Fitting a minibinder to a DUF424 family protein

A protein surface that mixes oily side chains with polar loops and exposed backbone poses a double problem. A binder has to cover the nonpolar patches while compensating for the water it strips from polar groups. Here that surface belongs to a DUF424 family protein from a Candidatus Woesearchaeota archaeon, and the binder is a helical minibinder of 63 residues.

Target sequence: MIYVKLHQSEHSEILAVCDEELIGKTFTEEDKEIKVSKEFFQGELLSEEDTIKILKDCTNANIIGKKAINCALDAAIISKENIFSCGGIVHAQYYSLK

Starting binder sequence: EKKYNIKNKEDFEKVFKEMVEELKDKSEKGRKLAEAFELAKEVGTQNPKIGYKIMRALYLKVN

Structure prediction before any mutation:
């Protein structure tokens, strides 16, 4: 299952999407880190199928974890060249500019 | 236009504030992008160099 949380402002929004098992963990590699903070990422638990659907319609997203990244790839909002890794964990950022 | 040398979180935060303020005044797309950056600021500060690269690439596309 995948955590999905919507953050909204006056004119914008962003989805925080991560693999369920990564929530609250910190991964480090040299001087880089990924903190999967509960405040930013711990939203609703969705299936991979439902996660793909919501990602297809999003305008901006931050995505962490192999399952979540595969969902974003299937939703066609990111490409492999947009994927970074840190401490064995993959992540990507999507900004649609719409 | 100018590239910044980002060595640490403090460098990122200075540039972040400047770029966000500039984007908000540029256009509707710039304002939306700036607000999205603000919503996800914590993610950028974790990896300042990667955060800056992404912000700069998107800033150039909006302008």
């Amino acid at each position: 299952m995948i955590y999905v949380k919507l953050h909204q402002s006056e004119h914008s929004e962003i989805l925080a999407v991560c693999d369920e098992e990564l929530i609250g963990k910190t991964f480090t590699e040299e001087d880089k880190e990924i903190k999967v903070s509960k405040e930013f990422f711990q939203g609703e638990l969705l299936s991979e199928e439902d996660t793909i659907k919501i990602l297809k319609d999003c305008t901006n997203a931050n995505i962490i974890g192999k399952k979540a990244i595969n969902c974003a790839l299937d939703a066609a909002i990111i490409s492999k060249e947009n994927i970074f890794s840190c401490g064995g964990i993959v992540h990507a950022q999507y900004y649609s500019l719409k | 236009e100018k590239k910044y040398n980002i060595k640490n979180k403090e460098d990122f935060e200075k540039v972040f504030k400047e770029m966000v303020e500039e984007l908000k005044d540029k256009s509707e797309k710039g304002r939306k992008l700036a607000e999205a950056f603000e919503l996800a600021k914590e993610v950028g500060t974790q990896n300042p160099k990667i955060g800056y690269k992404i912000m700069r690439a998107l800033y150039l596309k909006v302008n």

Every structure and binding outcome described here is computed rather than measured.

At the start, the binder's helix 2 lies against target residues H7 to I14 and reaches Y95 and L97. Helix 3 meets target F84, Q93, Y95 and L97, while the turn between these helices touches target E33 and K35. Each mutant is made from the best design so far, called the parent, and compared with it. Replacements always refer to the binder.

Is the design a worse binder than the parent after L33M?

Prediction: Yes, it binds worse. In helix 2 of the parent, L33 rests against target Y95 and L97, whereas the mutant cannot be placed reliably on the target. Methionine is also nonpolar, so the shape of leucine may matter here.

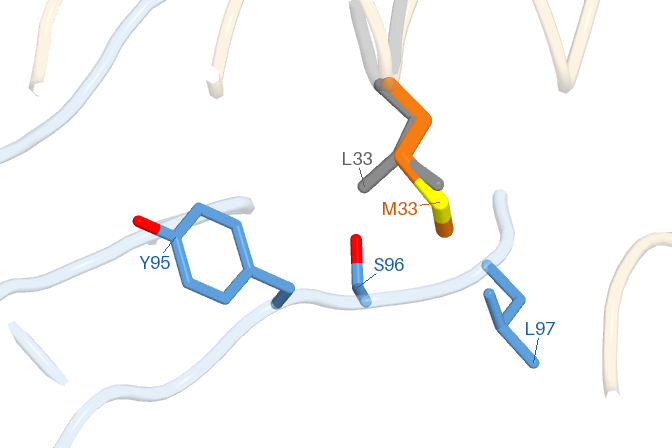
L33M beside target Y95, S96 and L97, with the old side chain in gray, the new one in orange and target residues in blue. The close-ups each come from a single predicted structure, whose polar contacts are dashed; only those that persist from model to model count as bonds in the text.

Is the interaction with the target likely to be reinforced by F37Y?

Prediction: No, it is likely to be severely undermined. Binder F37, on helix 2, lies against target Y95. Tyrosine adds only a hydroxyl, yet no dependable bound arrangement emerges. The added group may lack room or a hydrogen-bond partner.

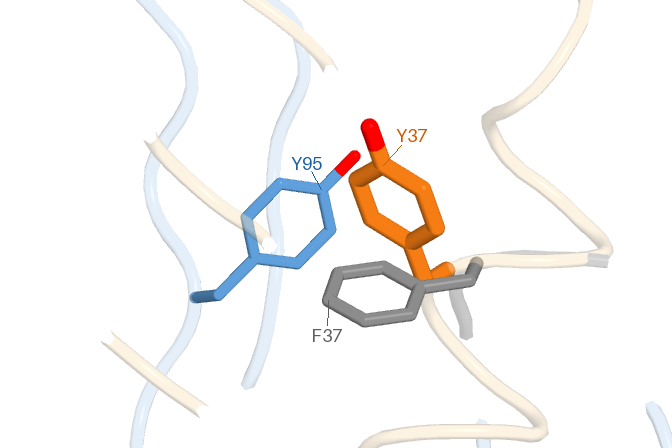
F37Y next to target Y95.

Where does the N47Q mutant stand relative to the parent in binding the target?

Prediction: Ahead of it. In the binder's loop, N47 hydrogen-bonds to the backbone of target E33. Q47 instead leans on target K32 and hydrogen-bonds to target H91, presumably because its extra methylene extends the amide's reach. Elsewhere, binder K32 gains a hydrogen bond to the backbone of target K98, and binder Q46 pairs backbone to backbone with target E33. N47Q is carried forward.

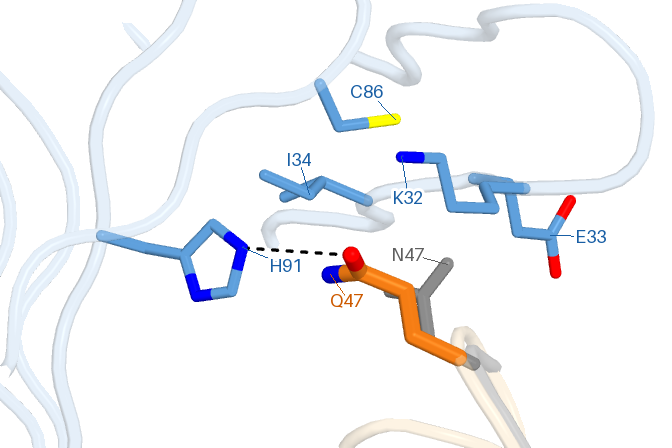
N47Q among target K32, E33 and H91.

Gain, loss or no change from E35Y?

Prediction: A large loss. Binder E35, on helix 2, nestles against target S9 and H11, hydrogen-bonding to both and to the backbone of H11 and S12. With tyrosine, the binder's position becomes uncertain. A carboxylate can accept hydrogen bonds from several directions, which a bulky phenol probably cannot imitate in this loop.

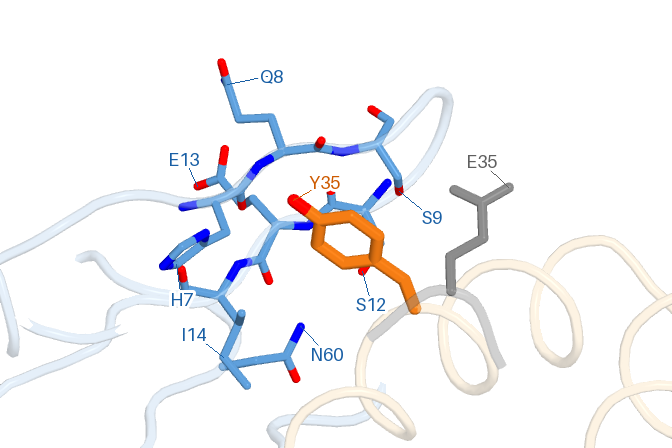
E35Y overlaid on the parent's pose, near target H7, S9, S12 and I14.

Does the design bind worse than the parent after L39R+I50K?

Prediction: Yes, far worse. Binder L39, on helix 2, fits against target H7, Q8, S9, E13 and I14, and binder I50, on helix 3, touches target F84. The mutant has no trustworthy placement. Burying positive charges at these packing positions is probably costly, though the two effects cannot be separated.

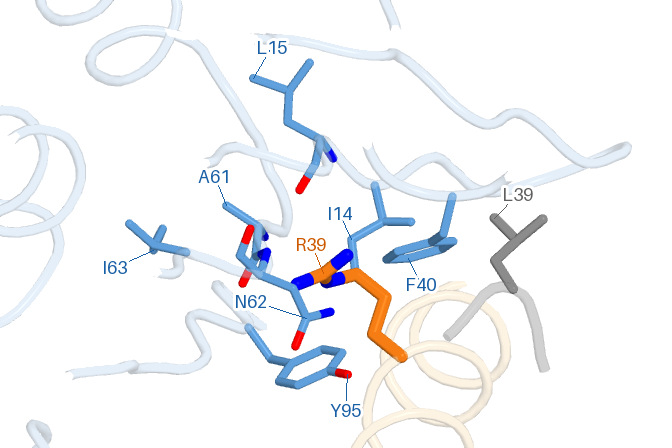
L39R overlaid on the parent's pose, near target I14, F40, N62 and Y95.

Is K9R likely to strengthen the interaction?

Prediction: No, it likely stays about as it is. Binder K9, on helix 1, forms a salt bridge with target E33, and arginine does the same. Either positive group appears to serve, and the parent keeps lysine.

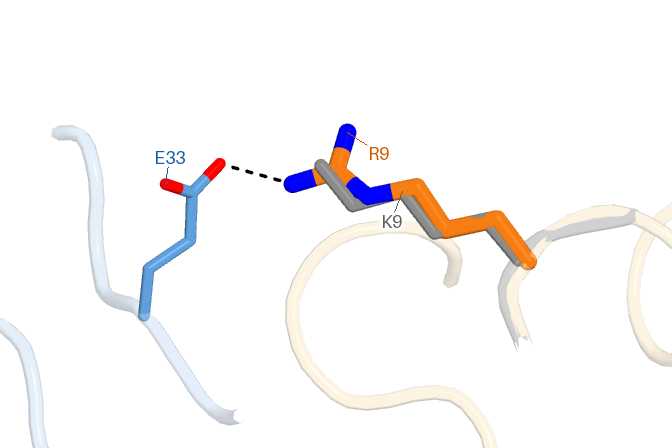
K9R beside target E33.

Where does F37I stand against the parent?

Prediction: Behind it. Isoleucine still touches target Y95, and binder A36 and A40 pick up contacts with target N60 and F40, respectively. However, binder K32 loses its hydrogen bond to the backbone of target K98. Taken with F37Y, this suggests that position 37 suits a flat, wholly nonpolar ring.

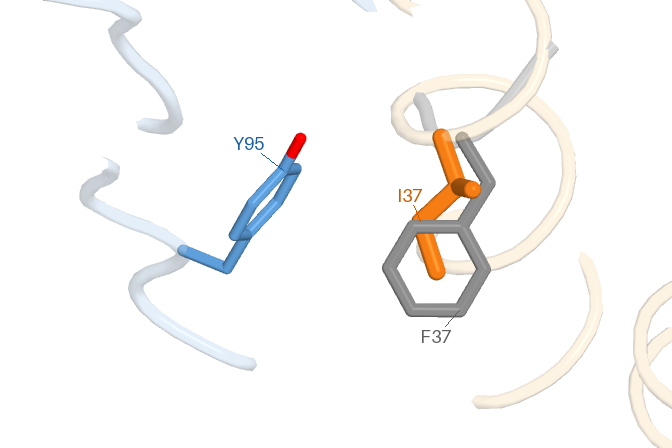
F37I next to target Y95.

Gain, loss or no change from L39A?

Prediction: A large loss. Alanine removes the branched end that the parent sets against target H7, Q8, S9, E13 and I14, and no convincing complex results. No charge is introduced this time, so the nonpolar bulk of leucine itself seems important.

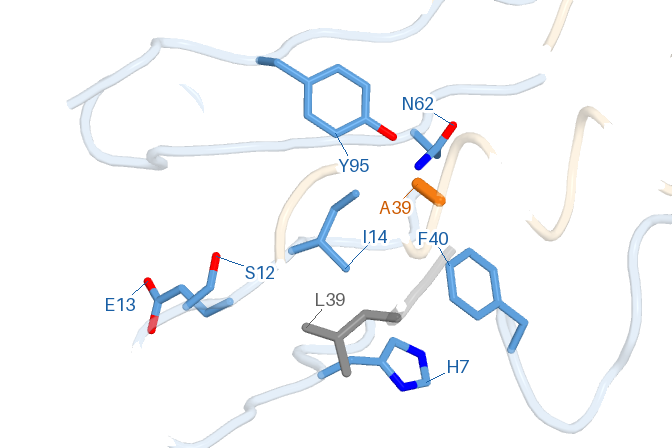
L39A overlaid on the parent's pose, near target H7, E13 and I14.

Is the design a worse binder than the parent after E35R?

Prediction: Yes, much worse. The parent's hydrogen bonds to target S9, H11 and S12 give way to an unresolved binding arrangement. Arginine is a long, positive hydrogen-bond donor, probably a poor match for a loop that seems to want an acceptor.

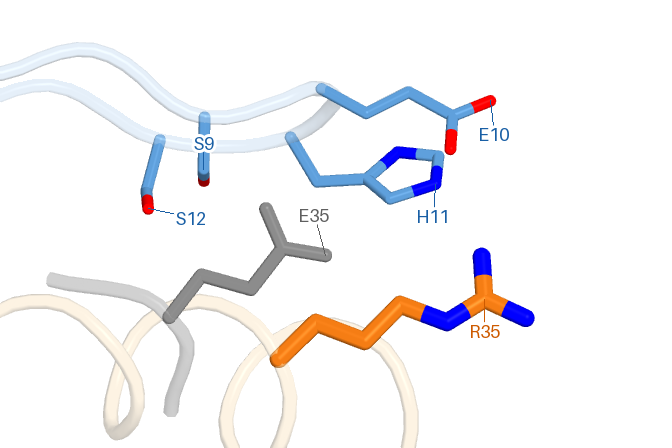
E35R at the target loop from S9 to S12.

Is the interaction likely to be reinforced by L33F+F37M?

Prediction: No, it is likely to be greatly weakened. In the parent, both residues touch target Y95, and L33 also meets target L97. Moving the aromatic ring from position 37 to 33 leaves no reliable fit. Both positions stay nonpolar, which points to shape, although neither replacement can be blamed alone.

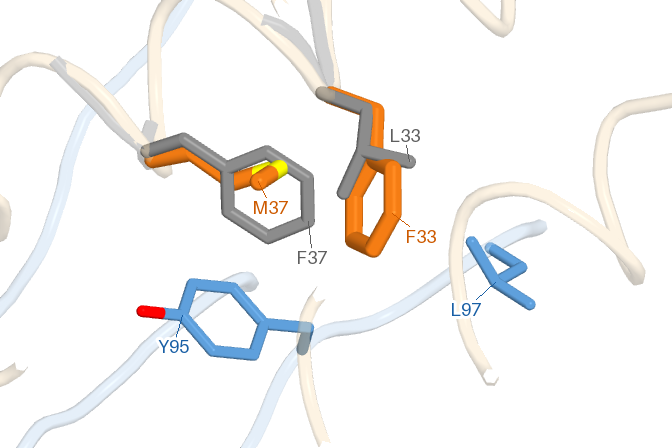
L33F+F37M beside target Y95 and L97.

Where does R31H+E35D stand relative to the parent?

Prediction: Far behind. On helix 2, H31 touches target H11 just as R31 does. Binder D35 still contacts H11 and hydrogen-bonds to its backbone and to target S9, but the bonds to the H11 side chain and S12 backbone disappear. Binder K32 also releases the backbone of target K98. Aspartate may be too short to complete the network, though R31H could contribute.

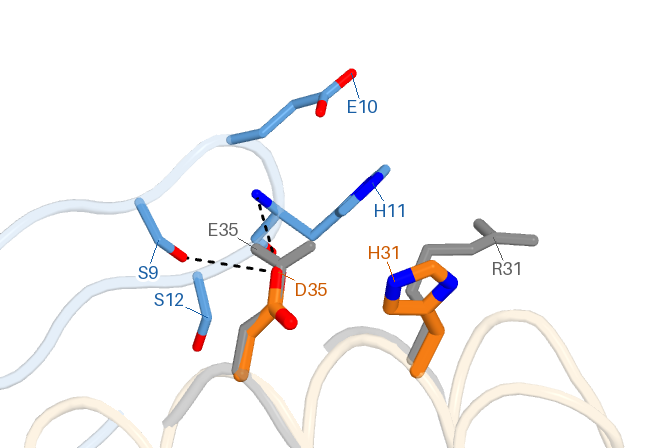
R31H+E35D at target S9, E10, H11 and S12.

Gain, loss or no change from K32H+E35Y?

Prediction: A large loss. Binder K32, on helix 2, lies against target H11, bonds through its own backbone to target S12, and reaches the backbone of target K98. The mutant's placement is too uncertain to follow these contacts. E35Y alone already fares very poorly, so little can be learned about histidine.

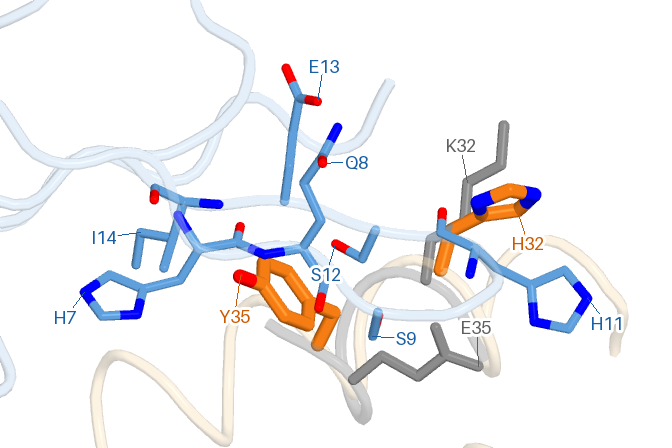
K32H+E35Y overlaid on the parent's pose, near target S9, H11 and S12.

Does the design bind worse than the parent after A40Q?

Prediction: Yes, far worse. Binder A40, on helix 2, only grazes target I14, F40, N62 and Y95. Glutamine presses against I14 and hydrogen-bonds to Y95, while binder K32 loses its bond to the backbone of target K98. The new hydrogen bond may not repay the cost of stripping water from an amide in largely nonpolar surroundings.

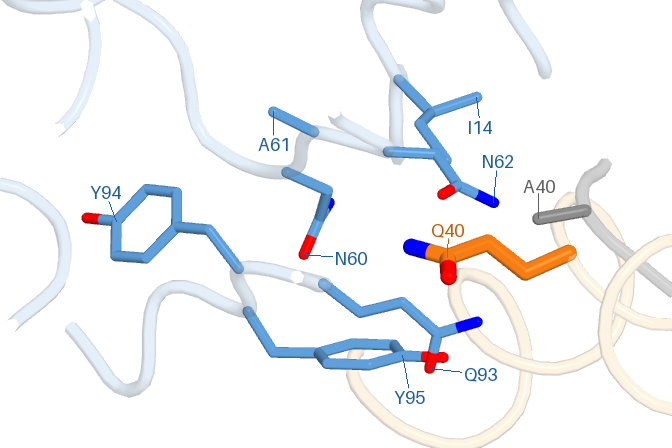
A40Q among target I14, N62, Q93 and Y95.

Is I50L likely to reinforce the interaction?

Prediction: Yes, it is likely reinforced. Both isoleucine and leucine sit against target F84, so the contacts do not explain the gain. Leucine may meet the ring more comfortably or stabilize helix 3, since it generally favors helices more than isoleucine does. I50L joins N47Q in the parent.

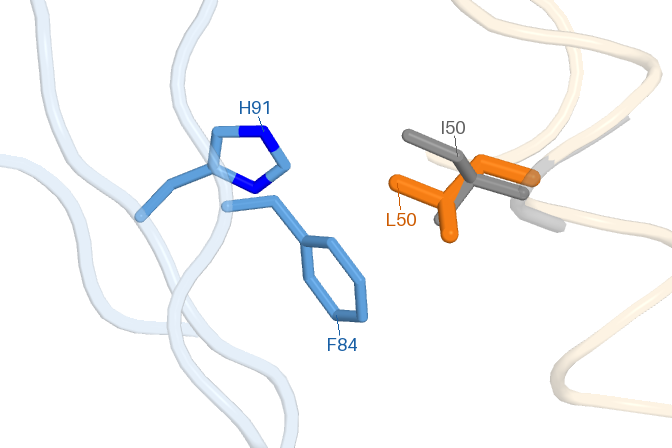
I50L beside target F84 and H91.

Where does Q46R stand against the parent?

Prediction: Far behind. At the end of helix 2, binder Q46 lies along target E33, I34 and K35, pairing backbones with E33 and hydrogen-bonding to the backbone of K35. With arginine, no clear binding mode appears. An amide can both donate and accept hydrogen bonds, which may suit this strand better than a larger, charged donor.

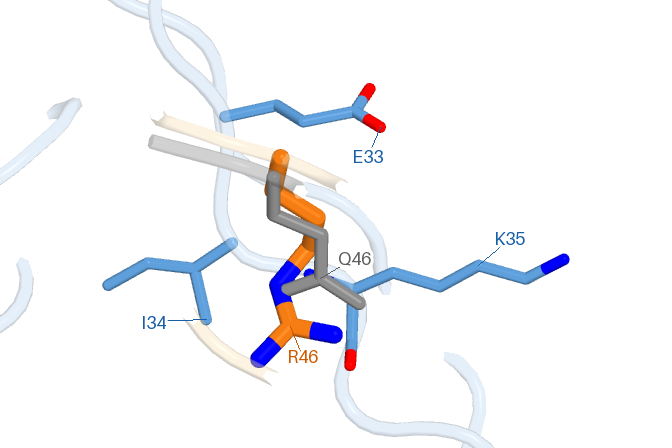
Q46R overlaid on the parent's pose, along target E33, I34 and K35.

Gain, loss or no change from K32R+A40M?

Prediction: Gain. Binder R32 keeps lysine's contacts and adds packing against target K98. Binder M40 settles against target I14, F40, N62 and Q93, plausibly filling the space alanine leaves without the polar cost of glutamine. Binder E35 gains a hydrogen bond to the backbone of target E10. Meanwhile, binder L33 loses contact with target Y95, and binder V43 with target F40 and N62. Neither replacement is tested alone, so the credit belongs to the pair, and both are carried forward.

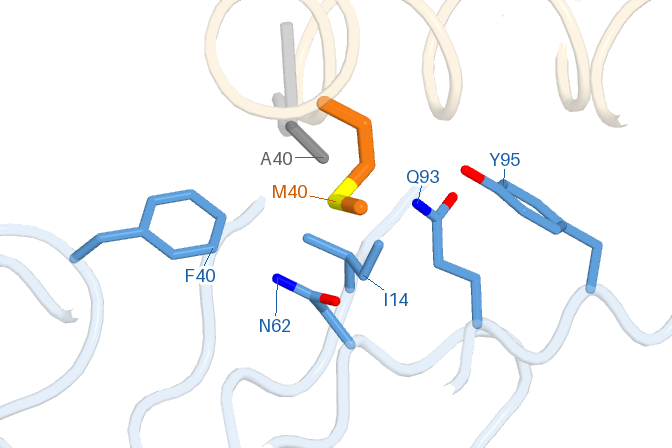
A40M among target I14, F40, N62, Q93 and Y95.

Is the design a worse binder than the parent after E18D?

Prediction: No, it binds about the same. Neither side chain at this helix 1 position makes lasting contact with the target, and the charge is unchanged, which probably explains the tolerance. The parent keeps E18.

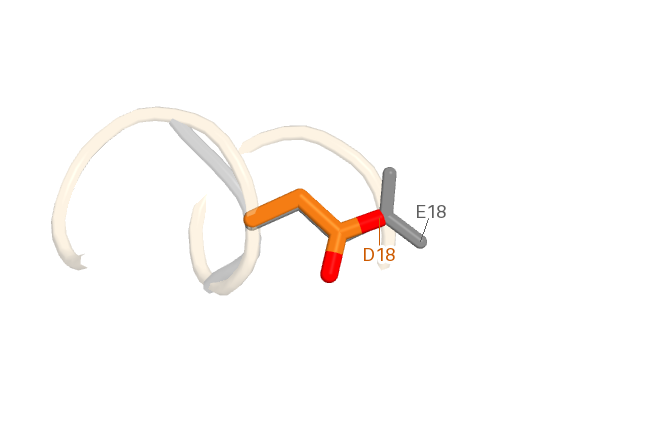
E18D, with no target residue near enough to be drawn.

Is the interaction likely to be reinforced by L33I+K53R?

Prediction: No, it is likely to be badly undermined. Binder L33 now rests on target L97, while K53, on helix 3, merely brushes target F84. The mutant cannot be positioned with any certainty. Isoleucine branches closer to the backbone and may fit poorly, in keeping with the other changes at position 33, but K53R cannot be excluded as a cause.

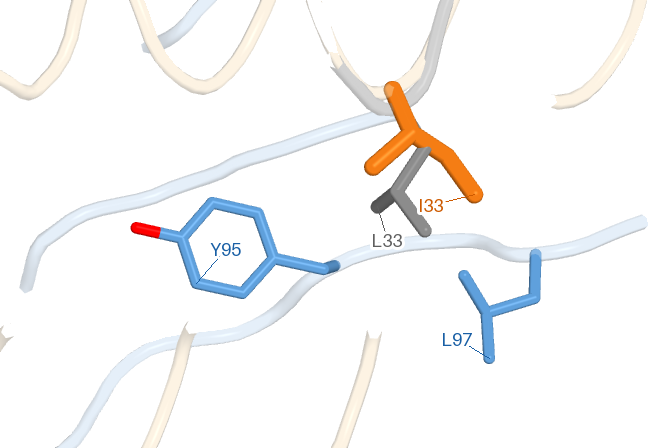
L33I beside target Y95 and L97.

The best design overall carries K32R+A40M+N47Q+I50L. It is predicted to bind far better than the starting design, and its interface is modelled with confidence.

Final binder sequence: EKKYNIKNKEDFEKVFKEMVEELKDKSEKGRRLAEAFELMKEVGTQQPKLGYKIMRALYLKVN

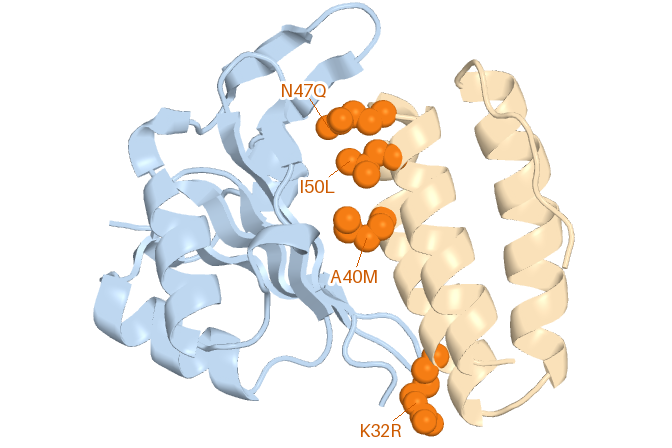
The whole final complex, with the target in pale blue, the binder in pale orange and side chains that differ from the start as orange spheres.

What does this target want from a binder? Along helix 2, the predictions favor glutamate at 35 to hydrogen-bond with the target's S9 to S12 loop, and leucine at 39 to fill the space by target H7 and I14. They favor leucine at 33 against target L97 and phenylalanine at 37 against target Y95. As a pair, they also favor arginine at 32, reaching target K98, and flexible, nonpolar methionine at 40, beside target I14 and F40.

Farther along the binder, the predictions favor glutamine at 46 against the target's E33 to K35 strand, glutamine at 47 to reach target H91, and leucine at 50 on target F84. Binder I54, L58 and K61 cover the target's Q93, Y95 and L97 patch but remain untested, while positions 9 and 18 tolerate the conservative replacements tried.

The predictions argue against tyrosine or arginine at binder position 35, and probably against shortening it. They also discourage shrinking 39, placing a polar amide at 40 or arginine at 46, adding positive charges at 39 and 50 together, and reshaping 33 or 37, even with other nonpolar side chains.